The starting design is a 91-residue helical minibinder against the iron-sulfur subunit of L-aspartate semialdehyde sulfurtransferase from Methanosarcina acetivorans. It meets a largely loop-built face of the target with its N-terminal loop and its third and fourth helices. All structures and binding effects described here are computed, and none has been measured.

Target sequence: MSMKIKICIPTERIQNPIISETIVETGILLNIMVANIDSTYGELIADVKDSRFARIKKALESRGAIVAILDRPIHRDEEECVECGACISVCPMNVYSFDETWSLCVDEKKCIQCGMCIKMCPHGALKLGE

Starting binder: NREAFLKFYKSIKVSEETLKKFADKVKKLADEIEKKEGKIKKLKELIDKKGLNLYELALIVVFEWAEYKDYRKEIKELLKLIKKEMKKNNQ

Predicted structure:
């Protein structure tokens, strides 16, 4: 069992190798799916085993990171959505599919918050979650 | 962005009968929008003039008509007609 977590590295910590230090300290592997890091801010989406989350969160937070579970990474407004399927064709993680009744299904746990589906959707039906 | 959408709808094979039904329903909905909004006369002419294929019609319905929020339900129902063919193409 694994979960996706969001790790934010604030500006005052960006000069420190807090991800590497945490892995060395804990021995806990992070499967990094997305990384947006520059000289002022860092944001990572990673997979970690459920049983390891408490330890990795504590170790990262002790180094100044902000750690949250990415529980609902994407939200679909069903009233705005016309279920056109454009998001299916653009999503690299296969978050979207049609079921037997041609309704759009959203497997939220697959989402890595890349934002491609939001840019694609002409009806503004998709929003990033927390 | 529209290229990913076009790639998706280009992969859908539909019968000429299904395409005709879709086009007729698109034109019927265009008439309804034109009557209510009063500013869409060019959309109906475009549909008639071009002899549009499936993905061109879908592009109009999904993107060009997005501003007509009162018609989202009708658009959603209209798109169901062509979505059924995706299951057949993937078998």
């Amino acid at each position: 069992m694994s979960m996706k977590i969001k790790i934010c590295i604030p500006t005052e910590r960006i000069q420190n190798p807090i991800i590497s230090e945490t892995i060395v300290e804990t021995g806990i592997l992070l499967n990094i799916m997305v990384a947006n890091i520059d000289s002022t801010y860092g944001e990572l989406i990673a997979d970690v085993k459920d049983s390891r989350f408490a330890r990795i969160k504590k170790a990262l937070e002790s180094r100044g990171a902000i750690v949250a579970i990415l529980d609902r990474p994407i939200h679909r407004d069903e009233e705005e959505c016309v279920e056109c399927g454009a998001c299916i064709s653009v999503c690299p993680m296969n978050v979207y599919s049609f079921d037997e009744t041609w309704s759009l299904c959203v497997d939220e746990k697959k989402c890595i918050q890349c934002g491609m589906c939001i840019k694609m959707c002409p009806h503004g039906a998709l929003k990033l979650g927390e | 962005n529209r290229e990913a959408f076009l790639k998706f709808y280009k992969s859908i094979k539909v019968s000429e009968e299904t395409l005709k039904k879709f086009a007729d329903k698109v034109k019927k909905l265009a008439d309804e929008i034109e009557k209510k909004e009063g500013k869409i006369k060019k959309l109906k002419e475009l549909i008639d003039k071009k002899g549009l294929n499936l993905y061109e019609l879908a592009l109009i319905v999904v993107f060009e008509w997005a501003e007509y929020k009162d018609y989202r339900k009708e658009i959603k129902e209209l798109l169901k007609l062509i979505k059924k063919e995706m299951k057949k193409n993937n078998q």

The binder's N-terminal loop lies over target Ala86, Ser89, Val90 and Phe98, while helix 3 covers target Cys84, Met120 and Pro122. Helix 4 runs from target Val82 to Trp102, pairing basic side chains with target Glu80, Glu83 and Glu100. Each variant is made from, and compared with, the best design so far, called the reference. Substituted positions are always the binder's.

## Variant 1: position 83

Leucine goes in place of Lys83, which lies against target Phe98 and Trp102 and hydrogen-bonds to the target backbone at Glu83 and Trp102. The variant is predicted to bind about as well, and the reference stands. Leucine keeps both aromatic neighbours, and binder Lys80 gains a salt bridge to target Glu83, which may offset the loss of the amine.

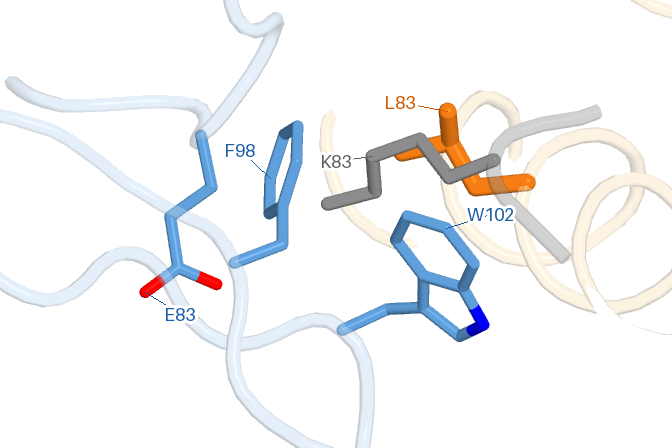
Leucine (orange) in place of Lys83 (gray), with target Glu83, Phe98 and Trp102 in blue. In every panel, a dashed line is a polar contact in that particular model; the description keeps to bonds found in a majority of the models.

## Variant 2: positions 58, 71, 83 and 84

Leucine in place of Lys83 returns, with tyrosine in place of Ala58, phenylalanine in place of Tyr71 and glutamine in place of Lys84. Of these last three, only Lys84 reaches the target, grazing its Trp102. So edited, the binder is expected to bind just as strongly, and the set is not kept. Tyr58 reaches target Cys84 and Gln84 rests on target Trp102, but the pose shifts and binder Tyr9 and Val62 lose their hydrogen bonds. Gains and losses appear to cancel.

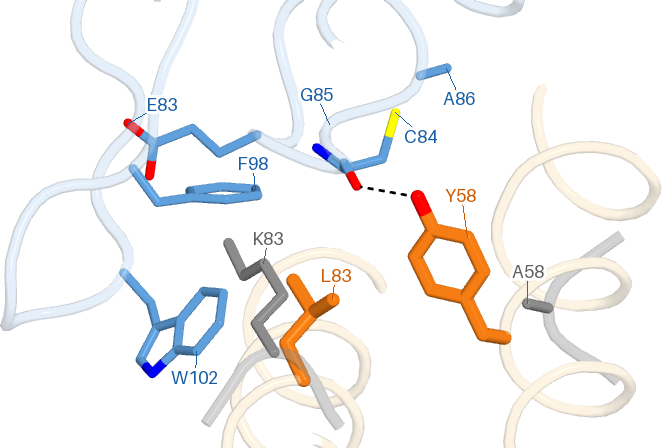
Leucine in place of Lys83 and tyrosine in place of Ala58, with target Cys84, Phe98 and Trp102.

## Variant 3: position 8

Arginine goes in place of Phe8, a loop residue that leans on target Phe98. The result is modelled as an equally effective binder and is set aside. Arginine only brushes target Ile88 and Trp102, while binder Phe5 gains contact with target Cys84 and Gly85. The ring at position 8 seems dispensable.

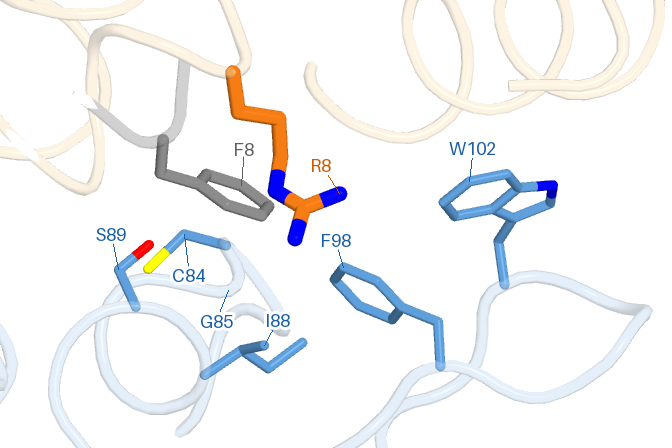
Arginine in place of Phe8, with target Ile88, Phe98 and Trp102.

## Variant 4: position 75

Glutamine goes in place of Ile75, which sits against target Val82. Swapped into the reference, it impairs predicted binding and is dropped. No reliable pose emerges, but a polar amide is plausibly a poor partner for the valine's methyl groups.

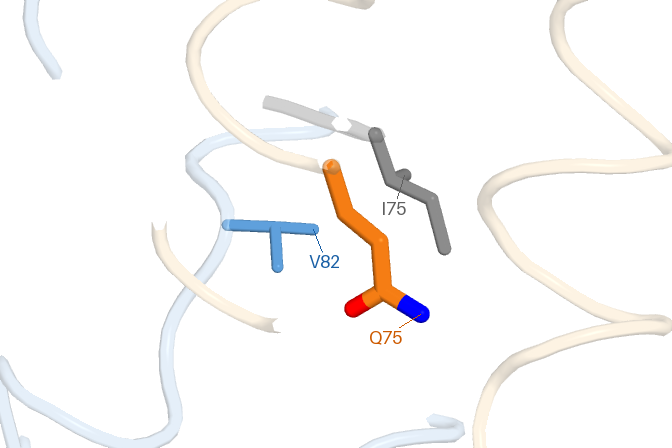
Glutamine in place of Ile75, with target Val82.

## Variant 5: positions 9 and 34

Phenylalanine goes in place of Tyr9, which hydrogen-bonds to the backbone of target Cys84, and aspartate in place of Glu34, which has no lasting contact. The pair yields a binder computed to grip the target just as firmly, so the reference stays. Lacking the hydroxyl, Phe9 merely skims that cysteine. The hydrogen bond is apparently either minor or offset by new contacts from binder Phe5.

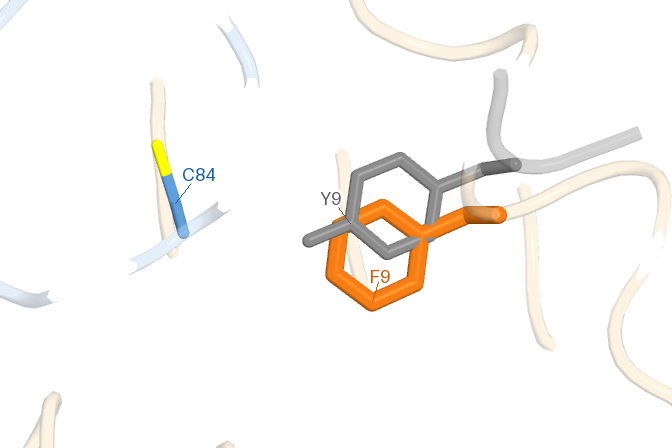
Phenylalanine in place of Tyr9, with target Cys84.

## Variant 6: position 1

Aspartate goes in place of Asn1, which just reaches target Met120. This variant binds about as well in the prediction and is not carried forward. Asp1 hydrogen-bonds to target Ser89 through its backbone, which requires no particular side chain, while binder Lys76 loses its salt bridge.

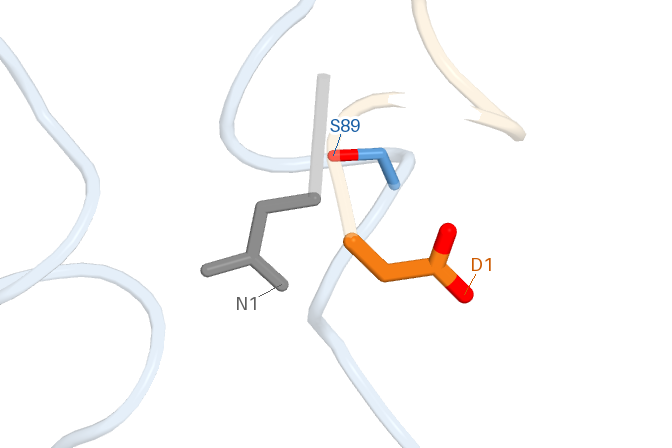
Aspartate in place of Asn1, with target Ser89 and the old binder laid onto the new pose.

## Variant 7: positions 4, 9, 75 and 87

This variant has phenylalanine in place of Ala4, isoleucine in place of both Tyr9 and Lys87, and leucine in place of Ile75. Ala4 meets target Ser89 and Val90, Tyr9 target Cys84, Ile75 target Val82, and Lys87 target Glu100 and Trp102. With these substitutions, the binder is expected to bind just as strongly, and none is kept. Ile87 lies along target Glu100 to Trp102 and Phe4 covers target Ser89 and Val90, but Ile9 loses touch and Leu75 hardly reaches the valine. Better packing in one place may pay for looser packing in another.

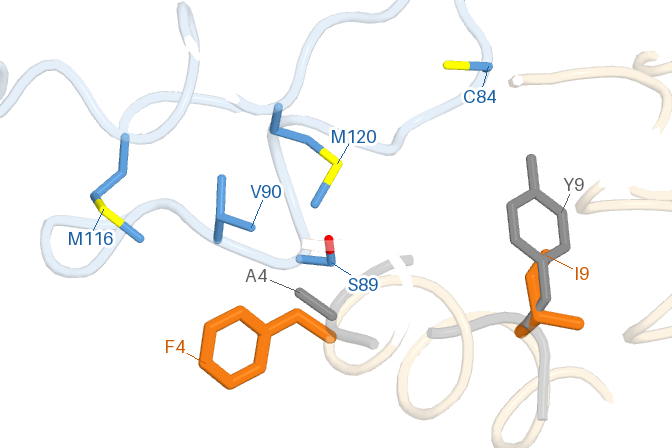
Phenylalanine in place of Ala4 and isoleucine in place of Tyr9, with target Cys84, Ser89 and Val90.

## Variant 8: positions 62 and 72

Glutamine goes in place of both Val62 and Arg72. Val62 touches target Cys84 and makes a backbone hydrogen bond to target His123, while Arg72 lies on target Val82 and forms a salt bridge with target Glu80. The variant is predicted to be a far weaker binder and is discarded. It has no dependable pose. Losing either the nonpolar contact or the charge pair could be responsible, and the two cannot be separated.

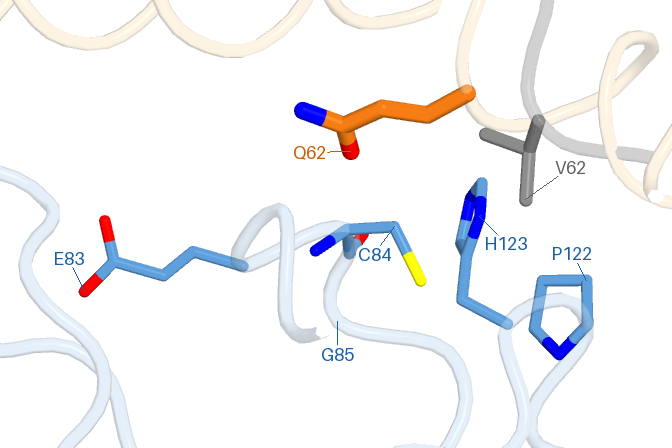
Glutamine in place of Val62, with target Cys84, Pro122 and His123.

## Variant 9: positions 5, 76, 83 and 87

Valine goes in place of both Phe5 and Lys87, asparagine in place of Lys76, and tyrosine in place of Lys83. Phe5 rests on target Ala86, and the lysines span target Val82, Glu83, Phe98, Glu100 and Trp102. Together the changes impair computed binding and are dropped. The pose is too uncertain to read, though removing so much positive charge beside two target glutamates is a plausible cost. No single substitution can be blamed.

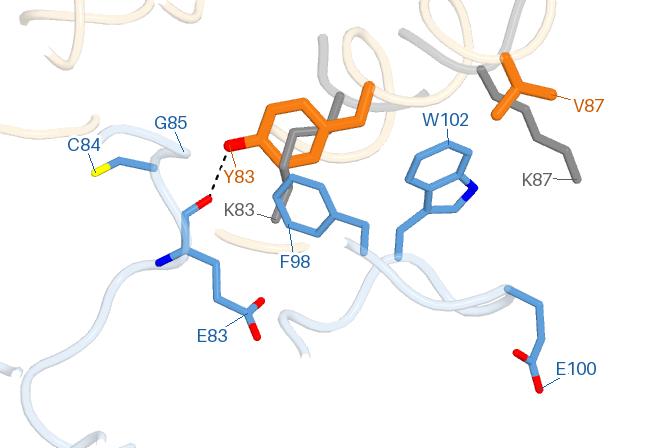
Tyrosine in place of Lys83 and valine in place of Lys87, with target Glu83, Phe98, Glu100 and Trp102.

## Variant 10: positions 23 and 87

Arginine goes in place of Ala23, which is off the interface, and leucine in place of Lys87, which pairs with target Glu100 and lies on target Trp102. This yields a binder predicted to grip slightly more firmly, and it becomes the reference. Leu87 trades the salt bridge for packing against target Thr101 and Trp102, and Arg23 makes no steady contact. A nonpolar side chain may suit the indole ring, but neither substitution is tested alone here.

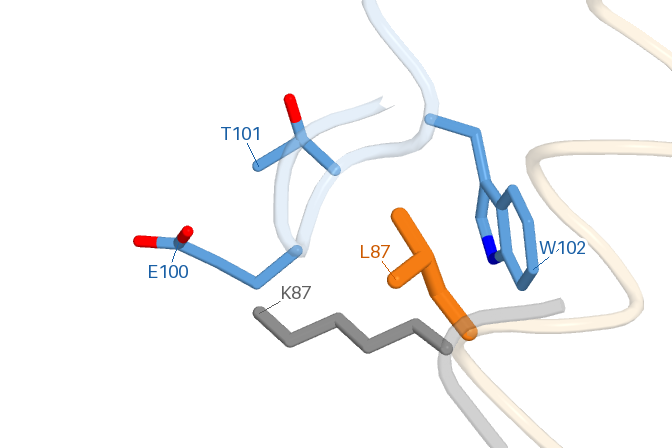
Leucine in place of Lys87, with target Glu100, Thr101 and Trp102 and the old binder laid onto the new pose.

## Variant 11: position 8

Isoleucine goes in place of Phe8, the neighbour of target Phe98. The variant is modelled to bind about as well and is not kept. Ile8 settles on target Gly85 and Ser89 instead, suggesting again that this loop has several comparable ways to sit.

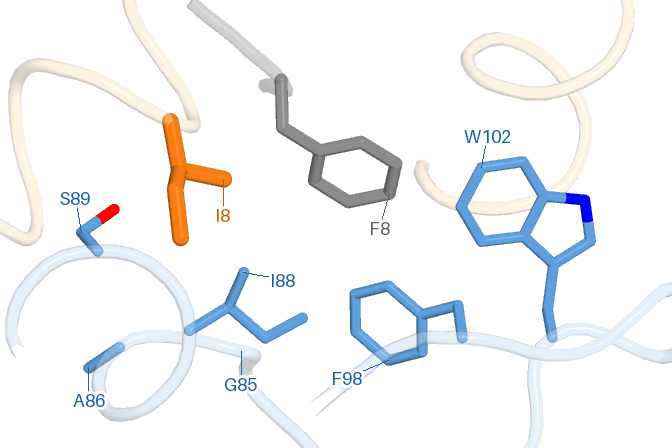
Isoleucine in place of Phe8, with target Gly85, Ser89 and Phe98.

## Variant 12: positions 8 and 51

Proline goes in place of Phe8, beside target Phe98, and glutamate in place of Gly51, which has no steady contact. Edited this way, the binder is expected to bind just as strongly, leaving the reference unchanged. Pro8 fits against target Ile88 and Phe98. Binder Phe5 moves to target Ser89 and Met120, and binder Leu6 takes over target Ala86, in what looks like an even exchange.

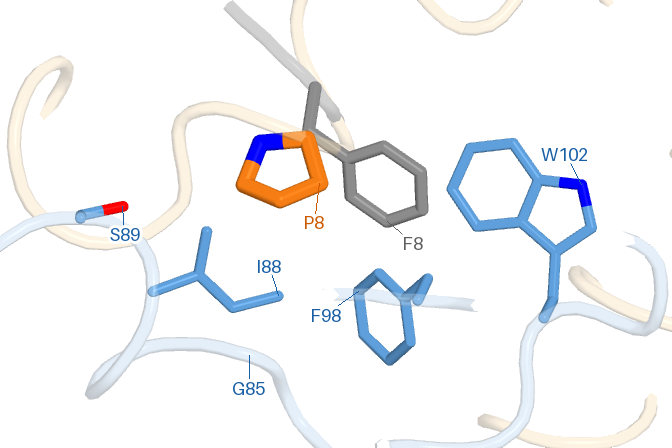
Proline in place of Phe8, with target Ile88, Ser89 and Phe98.

## Variant 13: positions 3, 5, 8 and 24

Proline in place of Phe8 now comes with tyrosine in place of both Glu3 and Phe5, and asparagine in place of Asp24. In the reference, Phe5 touches target Cys84 and Ala86 and Phe8 touches target Phe98, while the other two have no steady partner. The variant is a stronger binder in the prediction, and all four substitutions enter the reference.

Tyr5 lies against target Ser89 and Met120, and Pro8 against target Ile88 and Phe98. Binder Leu6 covers target Ala86, and the backbones of binder Tyr5 and Lys7 hydrogen-bond to the serine. Proline brought no gain in variant 12, so it is probably not sufficient by itself.

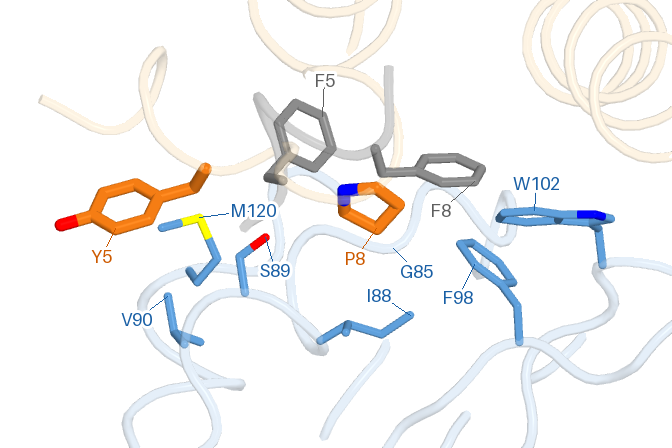
Proline in place of Phe8 and tyrosine in place of Phe5, with target Ile88, Ser89, Phe98 and Met120.

## Variant 14: position 87

Lysine returns in place of Leu87, which contacts target Thr101 and Trp102. Swapped into the reference, it leaves predicted binding essentially unaltered, and leucine stays. Lysine still lies on the tryptophan, presumably through its methylene chain, without regaining its salt bridge. This casts doubt on leucine as the source of the slight gain in variant 10.

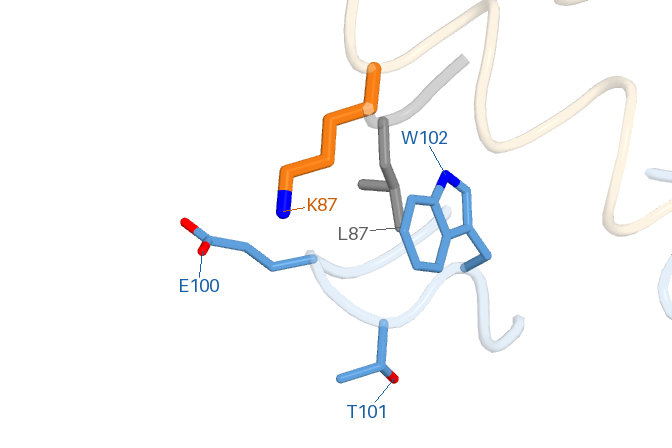
Lysine in place of Leu87, with target Glu100, Thr101 and Trp102.

## Variant 15: position 5

Phenylalanine goes in place of Tyr5, removing only the hydroxyl from the residue beside target Ser89 and Met120. This yields a binder computed to grip less firmly, so tyrosine stays. The pose shifts, the ring moves onto target Cys84, Gly85 and Ala86, and binder Leu6 and Lys7 lose their holds on target Ala86 and Ser89. No hydrogen bond from the hydroxyl to the target appears in the reference, so it may act by favouring a ring position that leaves room for the rest of the loop.

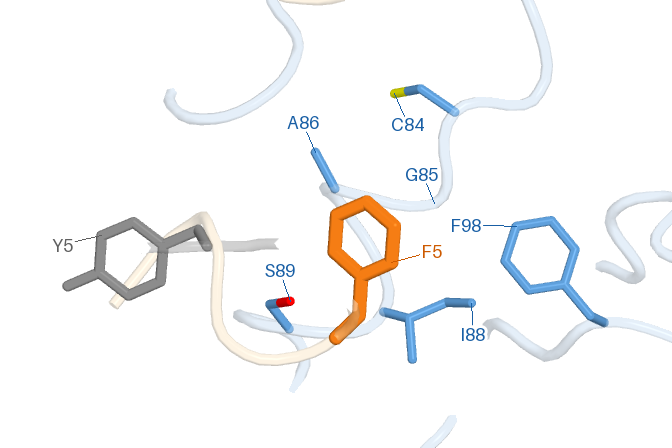
Phenylalanine in place of Tyr5, with target Cys84, Gly85, Ala86 and Ser89 and the old binder laid onto the new pose.

## Variant 16: positions 6, 8, 66 and 76

This variant has histidine in place of Leu6, isoleucine in place of Pro8, asparagine in place of Ala66 and methionine in place of Lys76. Leu6 touches target Ala86, Pro8 target Ile88 and Phe98, Ala66 target Pro122, and Lys76 target Val82 and Glu83. So edited, the binder is expected to bind far less strongly, and the set is dropped. It cannot be placed with confidence. Polar groups at the nonpolar contacts of positions 6 and 66 are reasonable suspects, but any of the four could contribute.

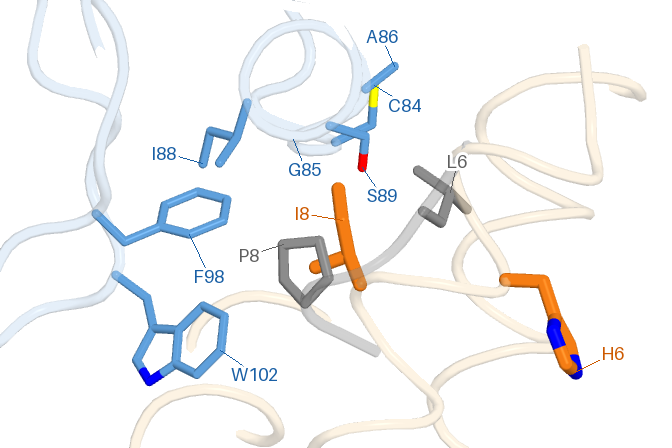
Isoleucine in place of Pro8 and histidine in place of Leu6, with target Ala86, Ile88 and Phe98.

## Variant 17: positions 2 and 75

Leucine goes in place of Arg2, which grazes target Met120, and histidine in place of Ile75, the partner of target Val82. The variant is modelled as a far weaker binder and is discarded. There is no trustworthy pose to inspect. The result fits variant 4, where a polar residue also faces the valine, although position 2 may share the cost.

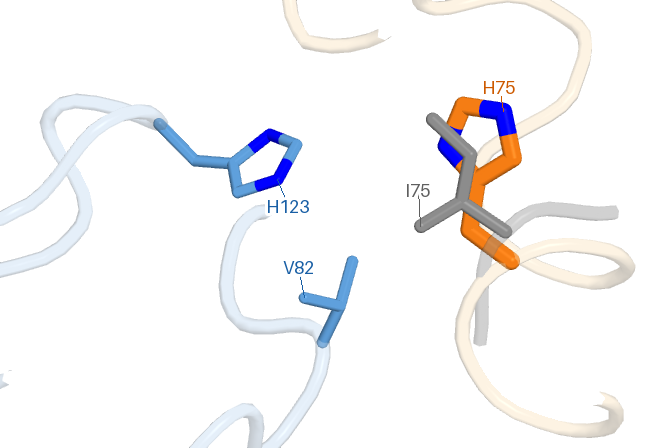
Histidine in place of Ile75, with target Val82 and His123.

## Variant 18: position 87

Valine goes in place of Leu87, next to target Thr101 and Trp102. Swapped into the reference, it boosts predicted binding and is kept. Valine touches the same residues, while binder Lys76 regains its salt bridge to target Glu83 and binder Tyr9 loses its hydrogen bond. A compact side chain may seat helix 4 better than leucine or lysine does, but the contacts do not settle this. In variant 9, the accompanying substitutions may have masked any benefit.

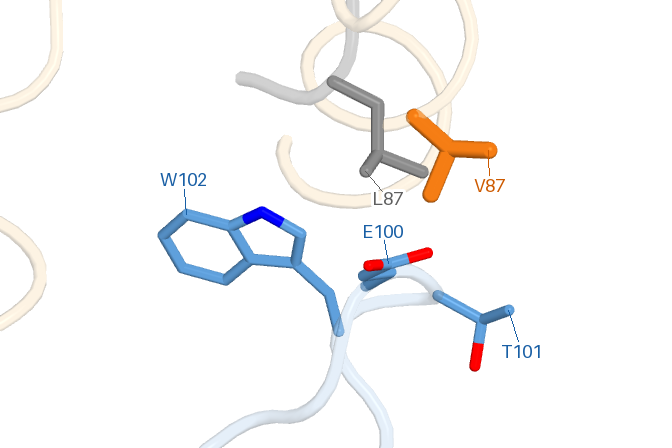
Valine in place of Leu87, with target Glu100, Thr101 and Trp102.

## The final design

Variant 18 is the best design overall. It carries tyrosine in place of Glu3 and Phe5, proline in place of Phe8, arginine in place of Ala23, asparagine in place of Asp24 and valine in place of Lys87. It is predicted to bind far better than the start, with moderate confidence in the modelled interface.

Final binder: NRYAYLKPYKSIKVSEETLKKFRNKVKKLADEIEKKEGKIKKLKELIDKKGLNLYELALIVVFEWAEYKDYRKEIKELLKLIKKEMVKNNQ

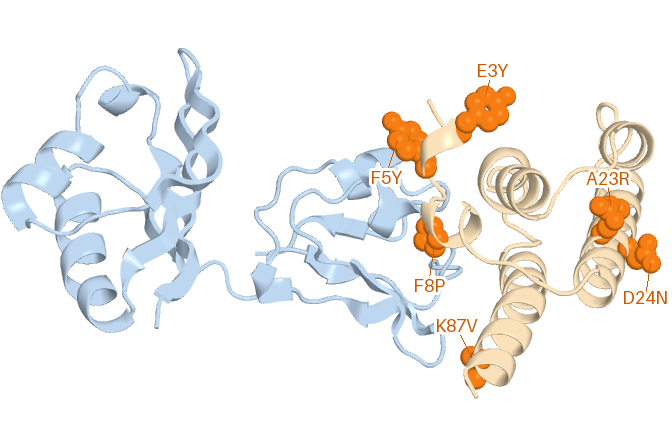
The final complex, with the target pale blue, the binder pale orange and the side chains that differ from the start as orange spheres.

## What this target wants

In the binder's N-terminal loop, the predictions favour tyrosine over phenylalanine at position 5, against target Val90 and Met120. That choice goes with Leu6 on target Cys84 and Ala86, and with backbone hydrogen bonds to target Ser89. Proline fits at position 8, although that position and position 9 tolerate other residues in the earlier loop.

On helix 4, they favour a small nonpolar valine at position 87, beside target Thr101 and Trp102, and an aliphatic residue at position 75 against target Val82. Lysine or leucine at position 83 can cover target Phe98 and Trp102. Binder Val62, Phe63, Ala66, Leu79 and Met86 complete the nonpolar surface, with Arg72 and Lys76 facing target Glu80 and Glu83, though none of these is tested alone.

The clearest things to avoid are a polar residue at position 75 and loss of the Tyr5 hydroxyl. Less certainly, since the evidence comes from combined substitutions, the predictions disfavour polar residues at positions 6, 62 and 66, loss of Arg72, and removal of several helix 4 lysines at once.